User: The target is a universal stress protein from Chloroflexota, and the binder is a 65-residue minibinder.
Target sequence: MYDTILVPLDGSELAKAIIPHVKAMAAGHQAEVILLHVLPATGVVPDVAAKERQEAEEELSEVEDELIKDGVKARKAIRHGADPAAEIVDYADVNDIDLIAMSTHGRSGVGRWVWGSVASRVLRGTSAPILLIRSPGAPVSVG
Starting binder sequence: LKRSDKAYRKVIQGHFFPEDLPVEPDNPPELNIVPASKLEEAKKYFEGYPNMKVISWDELEELAQ

Backbone model:
Amino acid sequence: MYDTILVPLDGSELAKAIIPHVKAMAAGHQAEVILLHVLPATGVVPDVAAKERQEAEEELSEVEDELIKDGVKARKAIRHGADPAAEIVDYADVNDIDLIAMSTHGRSGVGRWVWGSVASRVLRGTSAPILLIRSPGAPVSVG
Amino acid sequence: LKRSDKAYRKVIQGHFFPEDLPVEPDNPPELNIVPASKLEEAKKYFEGYPNMKVISWDELEELAQ
């Protein structure tokens, strides 16, 4: 049923918390996992942008290696855009993704587990099957 | 008519993932939303997932009404 699974990551432990579940699902069904990180398109100086890209590439490589070590076919992708949800939806459409798997929570800048605005916007913008996972969150903070 | 981000958030958070729901690392709550034509196949695909709920886009829209 699902041959390709897109997993958006944002550098947070909340987004990465779904990886064990996606790994088990992909292994059981022989699915390929595509790890996608969306970086800002503008608004940062070149040194900061290069560091952010390097950190994203390191994160994606670490997760990719973990998946491959356990026999799961995986690859990584980096996109740039001001709207991560739009980039996720566009990636899924262009690459004929069978399933978008993502955490309902992500980085918010306020330190609480929060229903993610990215997840909401992906839901509104995609017609692809989607899997939402309520990952274990950081402690609730001031909202 | 397409629902707003807020309408979908209210349904998902209120019906499926309330804020007070305990979340265990090994068995987190999960929601799969699929076209109605794939609903039975998706339910079979996720047999053995104790905290998985499978709904169609049509069901989501009805809840978000």
Every structure and every binding outcome discussed here is computed; none has been measured in a laboratory. The first step combines Arg9Asn + Pro28His + Tyr45Ser + Tyr49Ser in the binder. What did those residues touch, and how does the set fare?

Model: In the starting design, Tyr45 on helix 2 lies against the target's Met1, Tyr2 and His29, and Pro28, in a loop, sits against His21 and Ile133. Arg9 on helix 1 and Tyr49 in a loop make only marginal contact. The combination is predicted to be deleterious, so the starting design remains the current lead. His28 gains a side-chain hydrogen bond to the backbone of the target's Arg134, and Asn9 rests on Trp115, but Ser45 only grazes Met1 and His29, and Ser49 reaches nothing. The loss of two large aromatic side chains probably contributes, though four mutations together can't be separated.

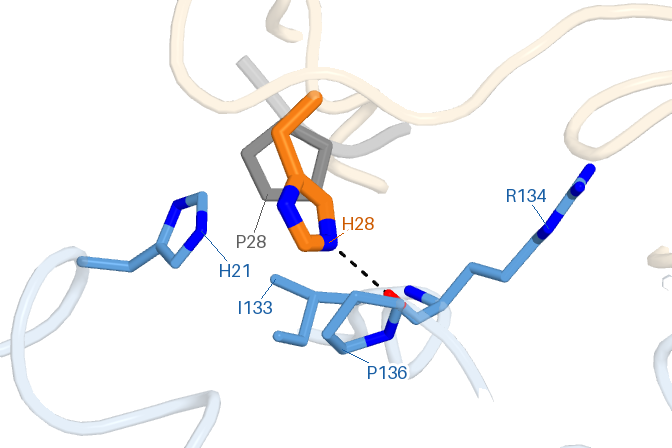
Close-up of Pro28His, with the old side chain in gray, the new one in orange and the target's His21, Ile133, Arg134 and Pro136 in blue. Each close-up shows one of several predicted models, with close polar atoms joined by dashes; a bond that most other predictions lack is treated as absent in the text.

User: Next is a single mutation on strand 1, Asn32Leu. What does Asn32 do beforehand?

Model: Its side chain hydrogen-bonds to the target's Tyr2 and to the backbone of Ile130. Even so, replacing it is predicted to be beneficial, and Asn32Leu becomes the current lead. Leu32 gives up both hydrogen bonds and sits against the target's Leu131 instead. A likely reason is that an apolar side chain suits this greasy stretch better than a polar amide does. Nearby, the binder's Arg3 also picks up contacts around Leu123, Arg124 and Thr126.

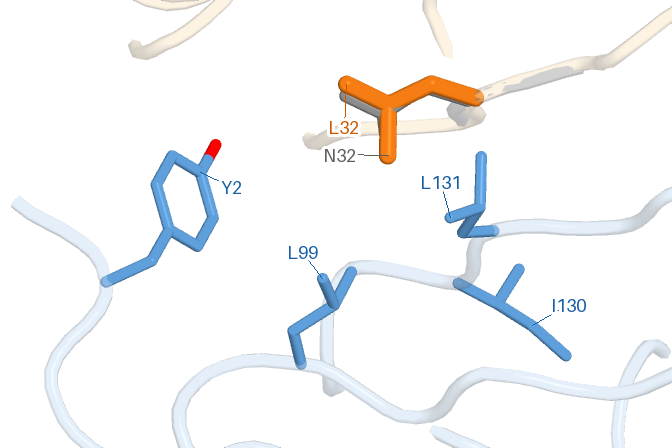
Close-up of Asn32Leu beside the target's Tyr2, Leu99, Ile130 and Leu131.

User: On that lead, what about two loop prolines becoming aromatic, Pro28Tyr + Pro35Trp?

Model: Pro28 still rests on the target's His21 and Ile133, while Pro35 lightly meets Ser127 and Pro129. With both replaced, the design scores far below the current lead, which stays in place. The model can't place this variant reliably, so there are no new contacts to interpret. Both new side chains are much bulkier than proline, and crowding is a plausible cause, but the pair doesn't show which position matters more.

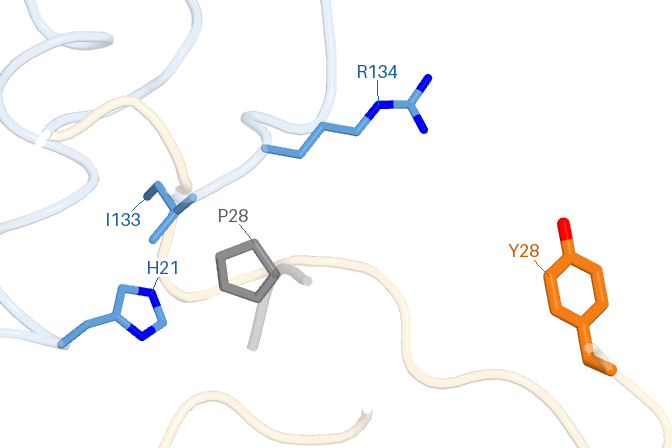
Close-up of Pro28Tyr, laid onto the earlier design's pose, near the target's His21, Ile133 and Arg134.

User: Then Ser4Ala + Gly14Tyr + Leu31Met + Leu32Val?

Model: Two of these are on strand 1: Leu31, whose backbone pairs with the backbone of the target's Leu132, and Leu32, which covers Leu131. Gly14, on helix 1, is only just within reach of Arg134, and Ser4, in a loop, has no steady partner. The outcome is a large predicted loss, and the current lead is unchanged. Again the variant has no dependable placement. The contacts don't explain the result, and no single mutation can be blamed.

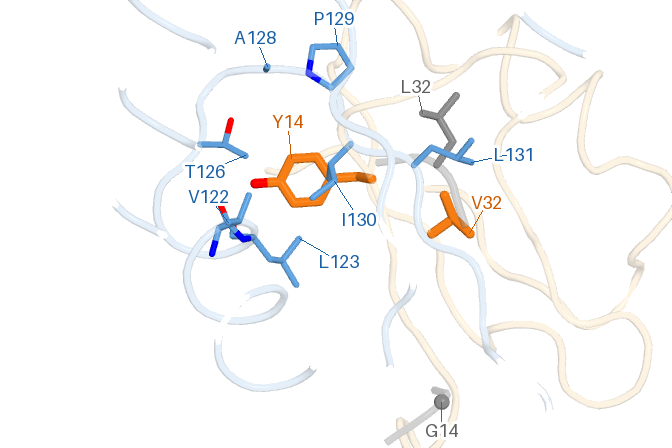
Close-up of Leu32Val and Gly14Tyr, laid onto the earlier design's pose, with the target's Val122, Leu123, Thr126, Ala128, Pro129, Ile130 and Leu131.

User: What happens with Glu30Leu + Leu32His + Tyr45Arg + Tyr49Trp?

Model: Before the change, Glu30 on strand 1 lies against the target's Ile133, Leu32 against Leu131, and Tyr49 against Met25. Tyr45 covers Met1, Tyr2 and His29 and also hydrogen-bonds to His29. The set is predicted to be neutral, and the current lead is kept. Leu30 now reaches His21 as well as Ile133. His32 hydrogen-bonds to Tyr2 and to the backbone of Ile130 while still touching Leu131. Arg45 keeps Met1 and the His29 hydrogen bond, and Trp49 spans Ala24 and Met25. Gains and losses may simply offset each other.

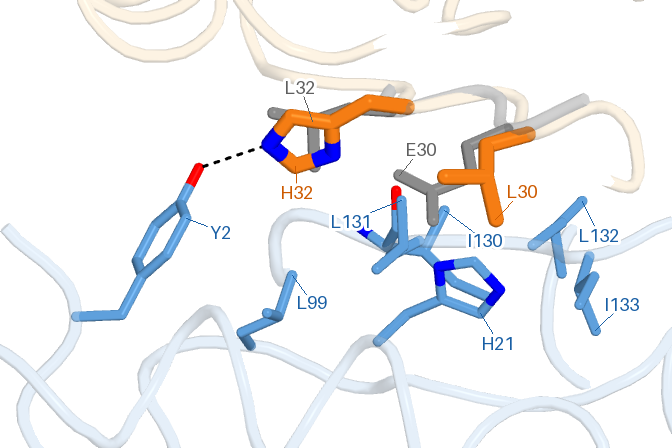
Close-up of Leu32His and Glu30Leu with the target's Tyr2, His21, Leu99, Ile130, Leu131, Leu132 and Ile133.

User: And Ile33Trp + Tyr45Ile?

Model: Ile33, in the middle of strand 1, pairs backbone to backbone with the target's Ile130 and also rests its side chain there. Tyr45 has the same Met1, Tyr2 and His29 contacts as before. This variant falls far below the current lead, which carries on. Its pose is too uncertain to read. Tryptophan is much larger than isoleucine, so it may not fit against the paired strand, but the change at 45 came with it and the cause stays open.

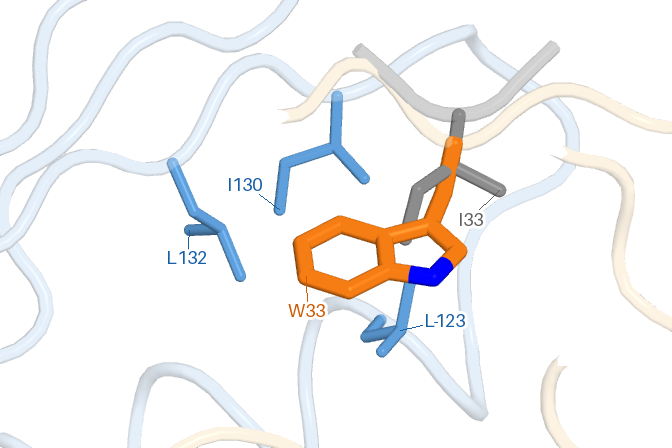
Close-up of Ile33Trp, with the target's Leu123, Ile130 and Leu132.

User: Tyr45Arg has already appeared in a group. What does it do alone?

Model: It swaps an aromatic side chain, lying on the target's Met1, Tyr2 and His29 and hydrogen-bonded to His29, for a long charged one. Alone, it is predicted to be neutral, so the current lead does not change. Arg45 still lies along Tyr2 and His29, though it loses Met1 and the hydrogen bond. Its length probably lets it keep enough of the surface covered.

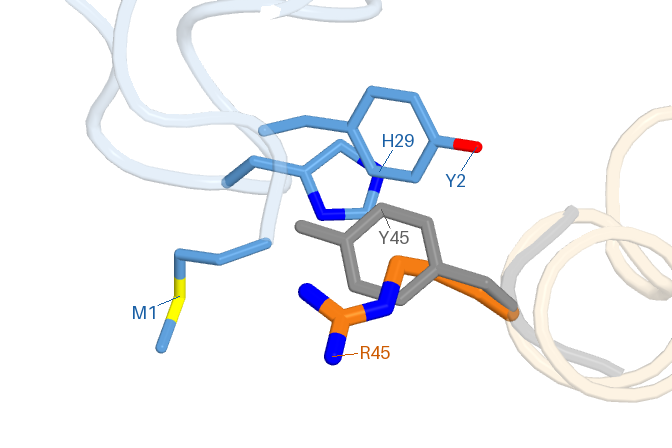
Close-up of Tyr45Arg beside the target's Met1, Tyr2 and His29.

User: How about Pro25Thr + Pro29Gln + Glu30Ile + Glu41Val?

Model: Pro29, in the loop before strand 1, makes a backbone-to-backbone hydrogen bond with the target's Arg134, and Glu30 rests on Ile133. Pro25 and the helix 2 residue Glu41 touch the target only lightly. Together the mutations score below the current lead, which holds. On paper the new contacts look reasonable: Gln29 keeps the backbone bond and adds one from its side chain to Arg134, Ile30 meets His21 and Leu131, and Val41 settles on Met1. The binder's Arg3 loses its hold near Leu123 and Arg124, but the contacts don't clearly account for the drop.

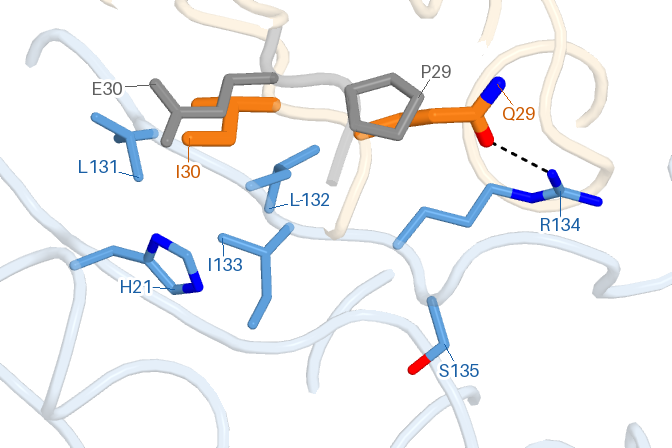
Close-up of Glu30Ile and Pro29Gln with the target's His21, Leu131, Leu132, Ile133, Arg134 and Ser135.

User: Next, Gln13Asp + Ile33Val?

Model: Gln13 on helix 1 has no steady contact, whereas Ile33 has its backbone pairing and side-chain contact with the target's Ile130. The pair is predicted to be neutral, leaving the current lead as it is. Val33 retains the backbone pairing and leans on Leu123 instead, while Asp13 comes just within reach of Ser141. Valine is apolar and only slightly smaller than isoleucine, which may be why the strand tolerates it.

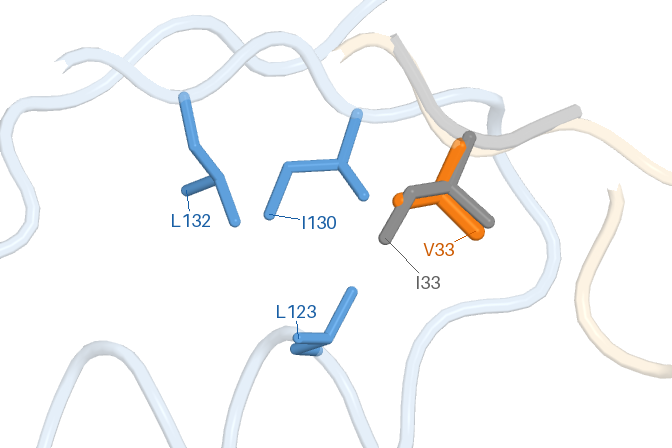
Close-up of Ile33Val near the target's Leu123, Ile130 and Leu132.

User: Leu32His returns, now with Tyr45Phe. Does it do better in this company?

Model: The residues being replaced are Leu32, against the target's Leu131, and Tyr45, with its three-residue contact and hydrogen bond to His29. The outcome is predicted to be deleterious, and the current lead survives. His32 hydrogen-bonds to Tyr2 and to the backbone of Ile130, and touches Tyr2 and Pro129, but leaves Leu131. Phe45 covers the same three residues as tyrosine without the hydrogen bond. Polar histidine may be a poorer match than leucine for this apolar site, though the two mutations aren't separated.

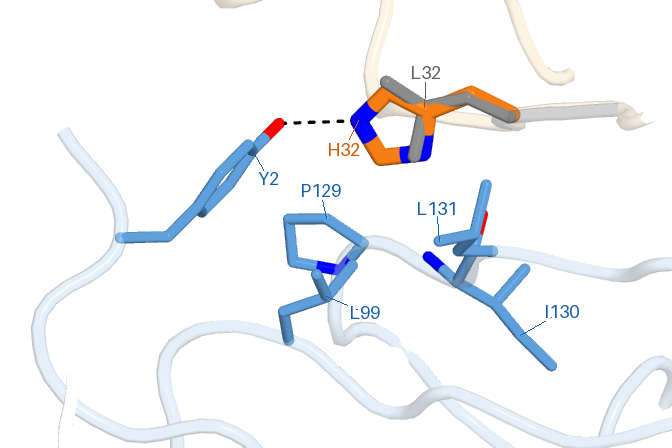
Close-up of Leu32His with the target's Tyr2, Leu99, Pro129, Ile130 and Leu131.

User: What about two small changes, Glu19Asp + Ala42Ser?

Model: Glu19, in a loop, has no steady target contact, and Ala42, on helix 2, just brushes the target's Tyr2. The pair is predicted to be beneficial, and both mutations enter the current lead. Asp19 now rests on Ser141, and Ser42 hydrogen-bonds to Tyr2. The added hydroxyl gives Tyr2 a polar partner that alanine cannot offer, which may help, but the credit can't be divided. The gain comes even though Arg3 loses its contacts.

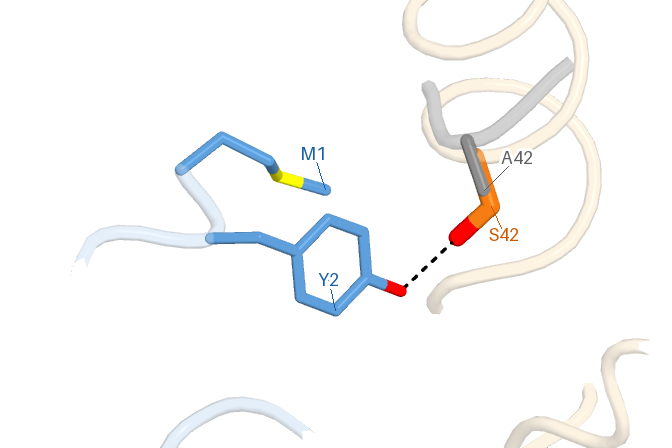
Close-up of Ala42Ser facing the target's Met1 and Tyr2.

User: On the updated lead, Asp19Lys + Leu32His?

Model: Here Asp19 starts against the target's Ser141 and Leu32 against Leu131. The double mutant scores below the current lead, so neither change is adopted. Lys19 leaves Ser141 and hovers near Arg134, where like charges would tend to repel. His32 again bonds to Tyr2 and the backbone of Ile130 but loses Leu131, and Ser42 loses its hydrogen bond to Tyr2. Either mutation could be responsible.

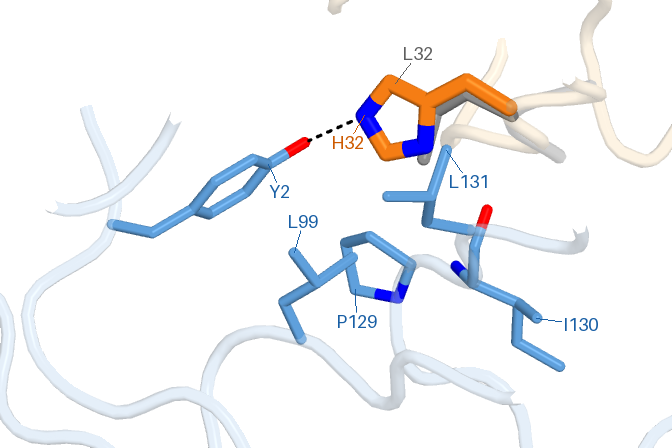
Close-up of Leu32His in the updated lead, with the target's Tyr2, Leu99, Pro129, Ile130 and Leu131.

User: And Asp5Glu + Tyr45Ala?

Model: Asp5 on helix 1 forms a salt bridge with the target's Arg124 and rests on Ser120. Tyr45 still covers Met1, Tyr2 and His29, with a hydrogen bond to His29. Changing both is predicted to be deleterious; the current lead stands. Glu5 keeps the charge but only skims Arg124, without the salt bridge, and Ala45 barely reaches Met1 and His29. Alanine is probably too short to cover that patch, though the weakened position 5 may matter as much.

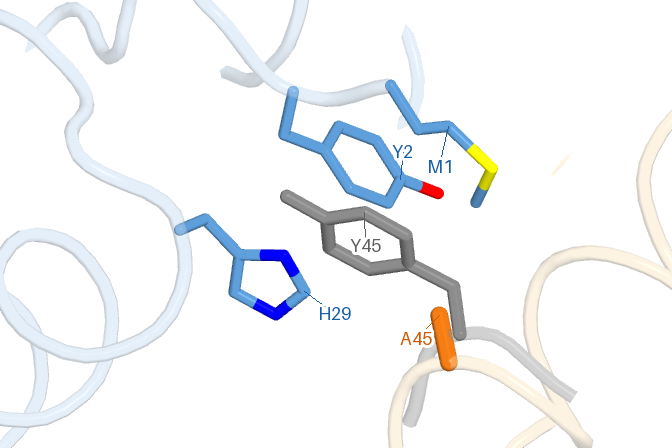
Close-up of Tyr45Ala beside the target's Met1, Tyr2 and His29.

User: Now Arg3Met + Gly14Lys + Glu30Met + Tyr45Phe?

Model: Glu30 lies across the target's His21, Leu131 and Ile133 and hydrogen-bonds to His21; Tyr45 is as before. Arg3 makes slight contact with Arg124, and Gly14 none. The group is predicted to be beneficial, and all four mutations join the current lead. Met30 and Phe45 keep the packing of the residues they replace while dropping the hydrogen bonds to His21 and His29. Apolar side chains may suit these contacts better, since they don't have to bury a charge or a hydroxyl. Met3 and Lys14 bring no clear new contact, and the individual shares are unknown.

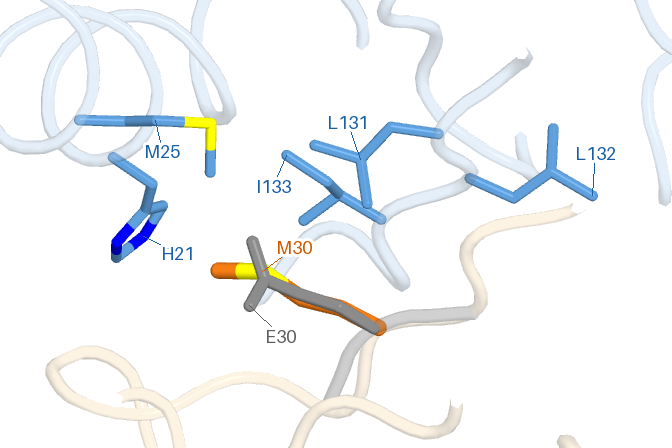
Close-up of Glu30Met with the target's His21, Met25, Leu131, Leu132 and Ile133.

User: From there, Phe17Tyr + Pro18Ala?

Model: These neighbours share a loop. Phe17 sits against the target's Thr104, Leu132 and Arg134, and the backbone of Pro18 hydrogen-bonds to Arg134. The pair scores below the current lead and is not kept. Tyr17 hydrogen-bonds to the backbone of Leu132 and reaches Trp113, but Ala18 loses its backbone bond and merely grazes Arg134. That lost bond may outweigh the new one, though the pair leaves this unproven.

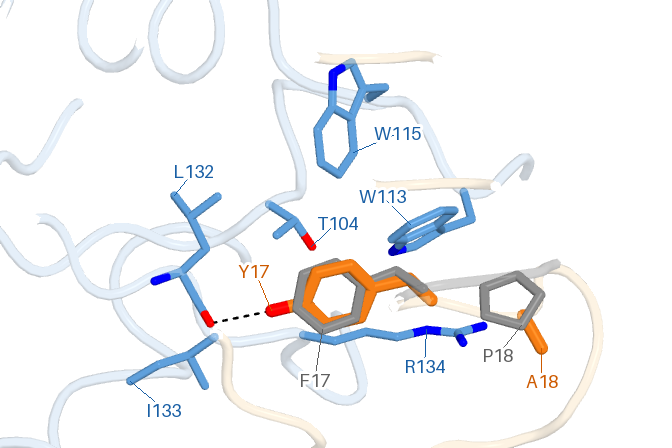
Close-up of Phe17Tyr and Pro18Ala with the target's Thr104, Trp113, Trp115, Leu132, Ile133 and Arg134.

User: What does Val34Tyr do alone?

Model: Val34, at the end of strand 1, rests on the target's Pro129. Swapping it for tyrosine is predicted to be strongly deleterious, and the current lead remains. Despite its size, Tyr34 hardly meets Pro129, and the binder's Trp57 loses Ile130. The larger ring probably doesn't fit where valine did.

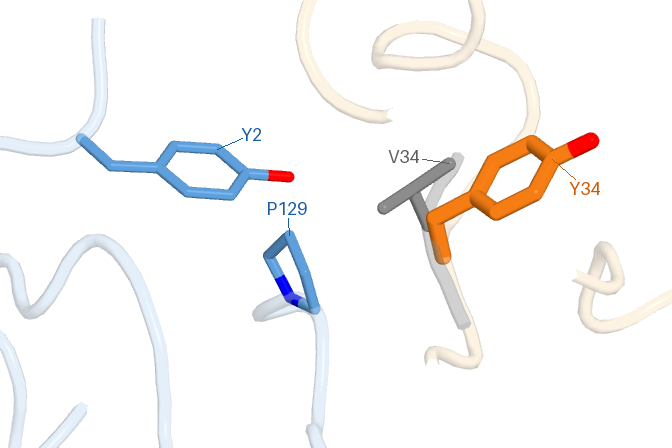
Close-up of Val34Tyr near the target's Tyr2 and Pro129.

User: And Leu21Ala + Val34Glu + Phe46Asp + Tyr49Met?

Model: Val34 again starts on the target's Pro129. Phe46 on helix 2 covers Tyr2 and Met25, Tyr49 rests on Met25, and Leu21, in a loop, lightly meets Arg134. The set lands far below the current lead, which is retained. Glu34 keeps Pro129 and hydrogen-bonds to Tyr2, Met49 keeps Met25, and the backbone of Ala21 bonds to Arg134. Asp46, however, touches nothing. Trading a large aromatic for a short charged residue there is a likely contributor, not an isolated cause.

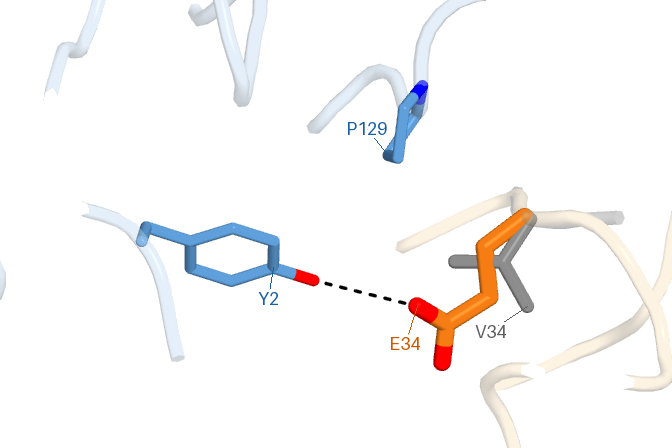
Close-up of Val34Glu beside the target's Tyr2 and Pro129.

User: Which design is the overall best, then?

Model: It is the lead formed when Arg3Met + Gly14Lys + Glu30Met + Tyr45Phe joined Asn32Leu and Glu19Asp + Ala42Ser. It is predicted to score far above the starting design.
Final binder sequence: LKMSDKAYRKVIQKHFFPDDLPVEPDNPPMLLIVPASKLEESKKFFEGYPNMKVISWDELEELAQ

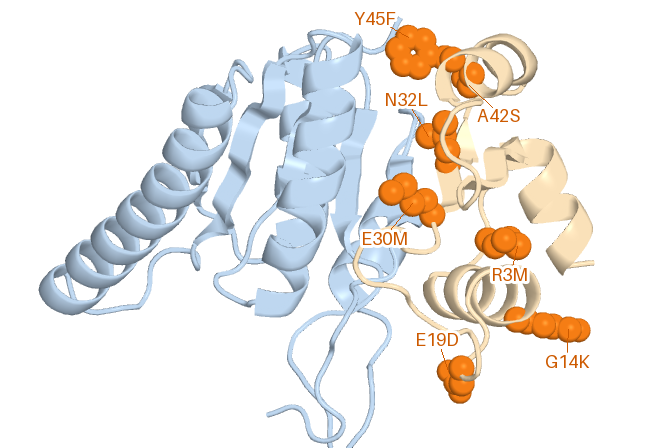
The whole final complex, with the target in pale blue, the binder in pale orange and the side chains that differ from the start as orange spheres.

User: What does this target want from a binder?

Model: The predictions favor an apolar strand 1 paired with the target's own edge. Residues 31 and 33 hold the backbone pairing with Leu132 and Ile130. Position 32 wants leucine: that gain is isolated, while histidine, despite its hydrogen bonds, never beats it in any combination. Position 33 accepts valine, and tryptophan there is suspect. Position 34 should stay a compact valine, since tyrosine alone is costly. Methionine at 30 belongs to a winning group, but isoleucine appears in a losing one, so being apolar is not enough by itself.

On helix 2, position 45 needs reach over Met1, Tyr2 and His29. Tyrosine and arginine are about equal, phenylalanine has mixed results in groups, and both sets that shorten it to serine or alanine lose. Phe46 is best left aromatic, and Ser42 offers Tyr2 a hydrogen bond.

Around the edges, Asp5 suits Arg124, and Asp19 forms a salt bridge with Arg112 in the final model; lysine at 19 is a doubtful choice beside so many arginines. Phe17, Pro18, Pro28 and Pro29 line the loop near Arg134, and every set that alters them fails to improve. What to avoid, then, is bulk against the paired strand, short side chains over Met1 and His29, and polar swaps at position 32 made only to gain a hydrogen bond.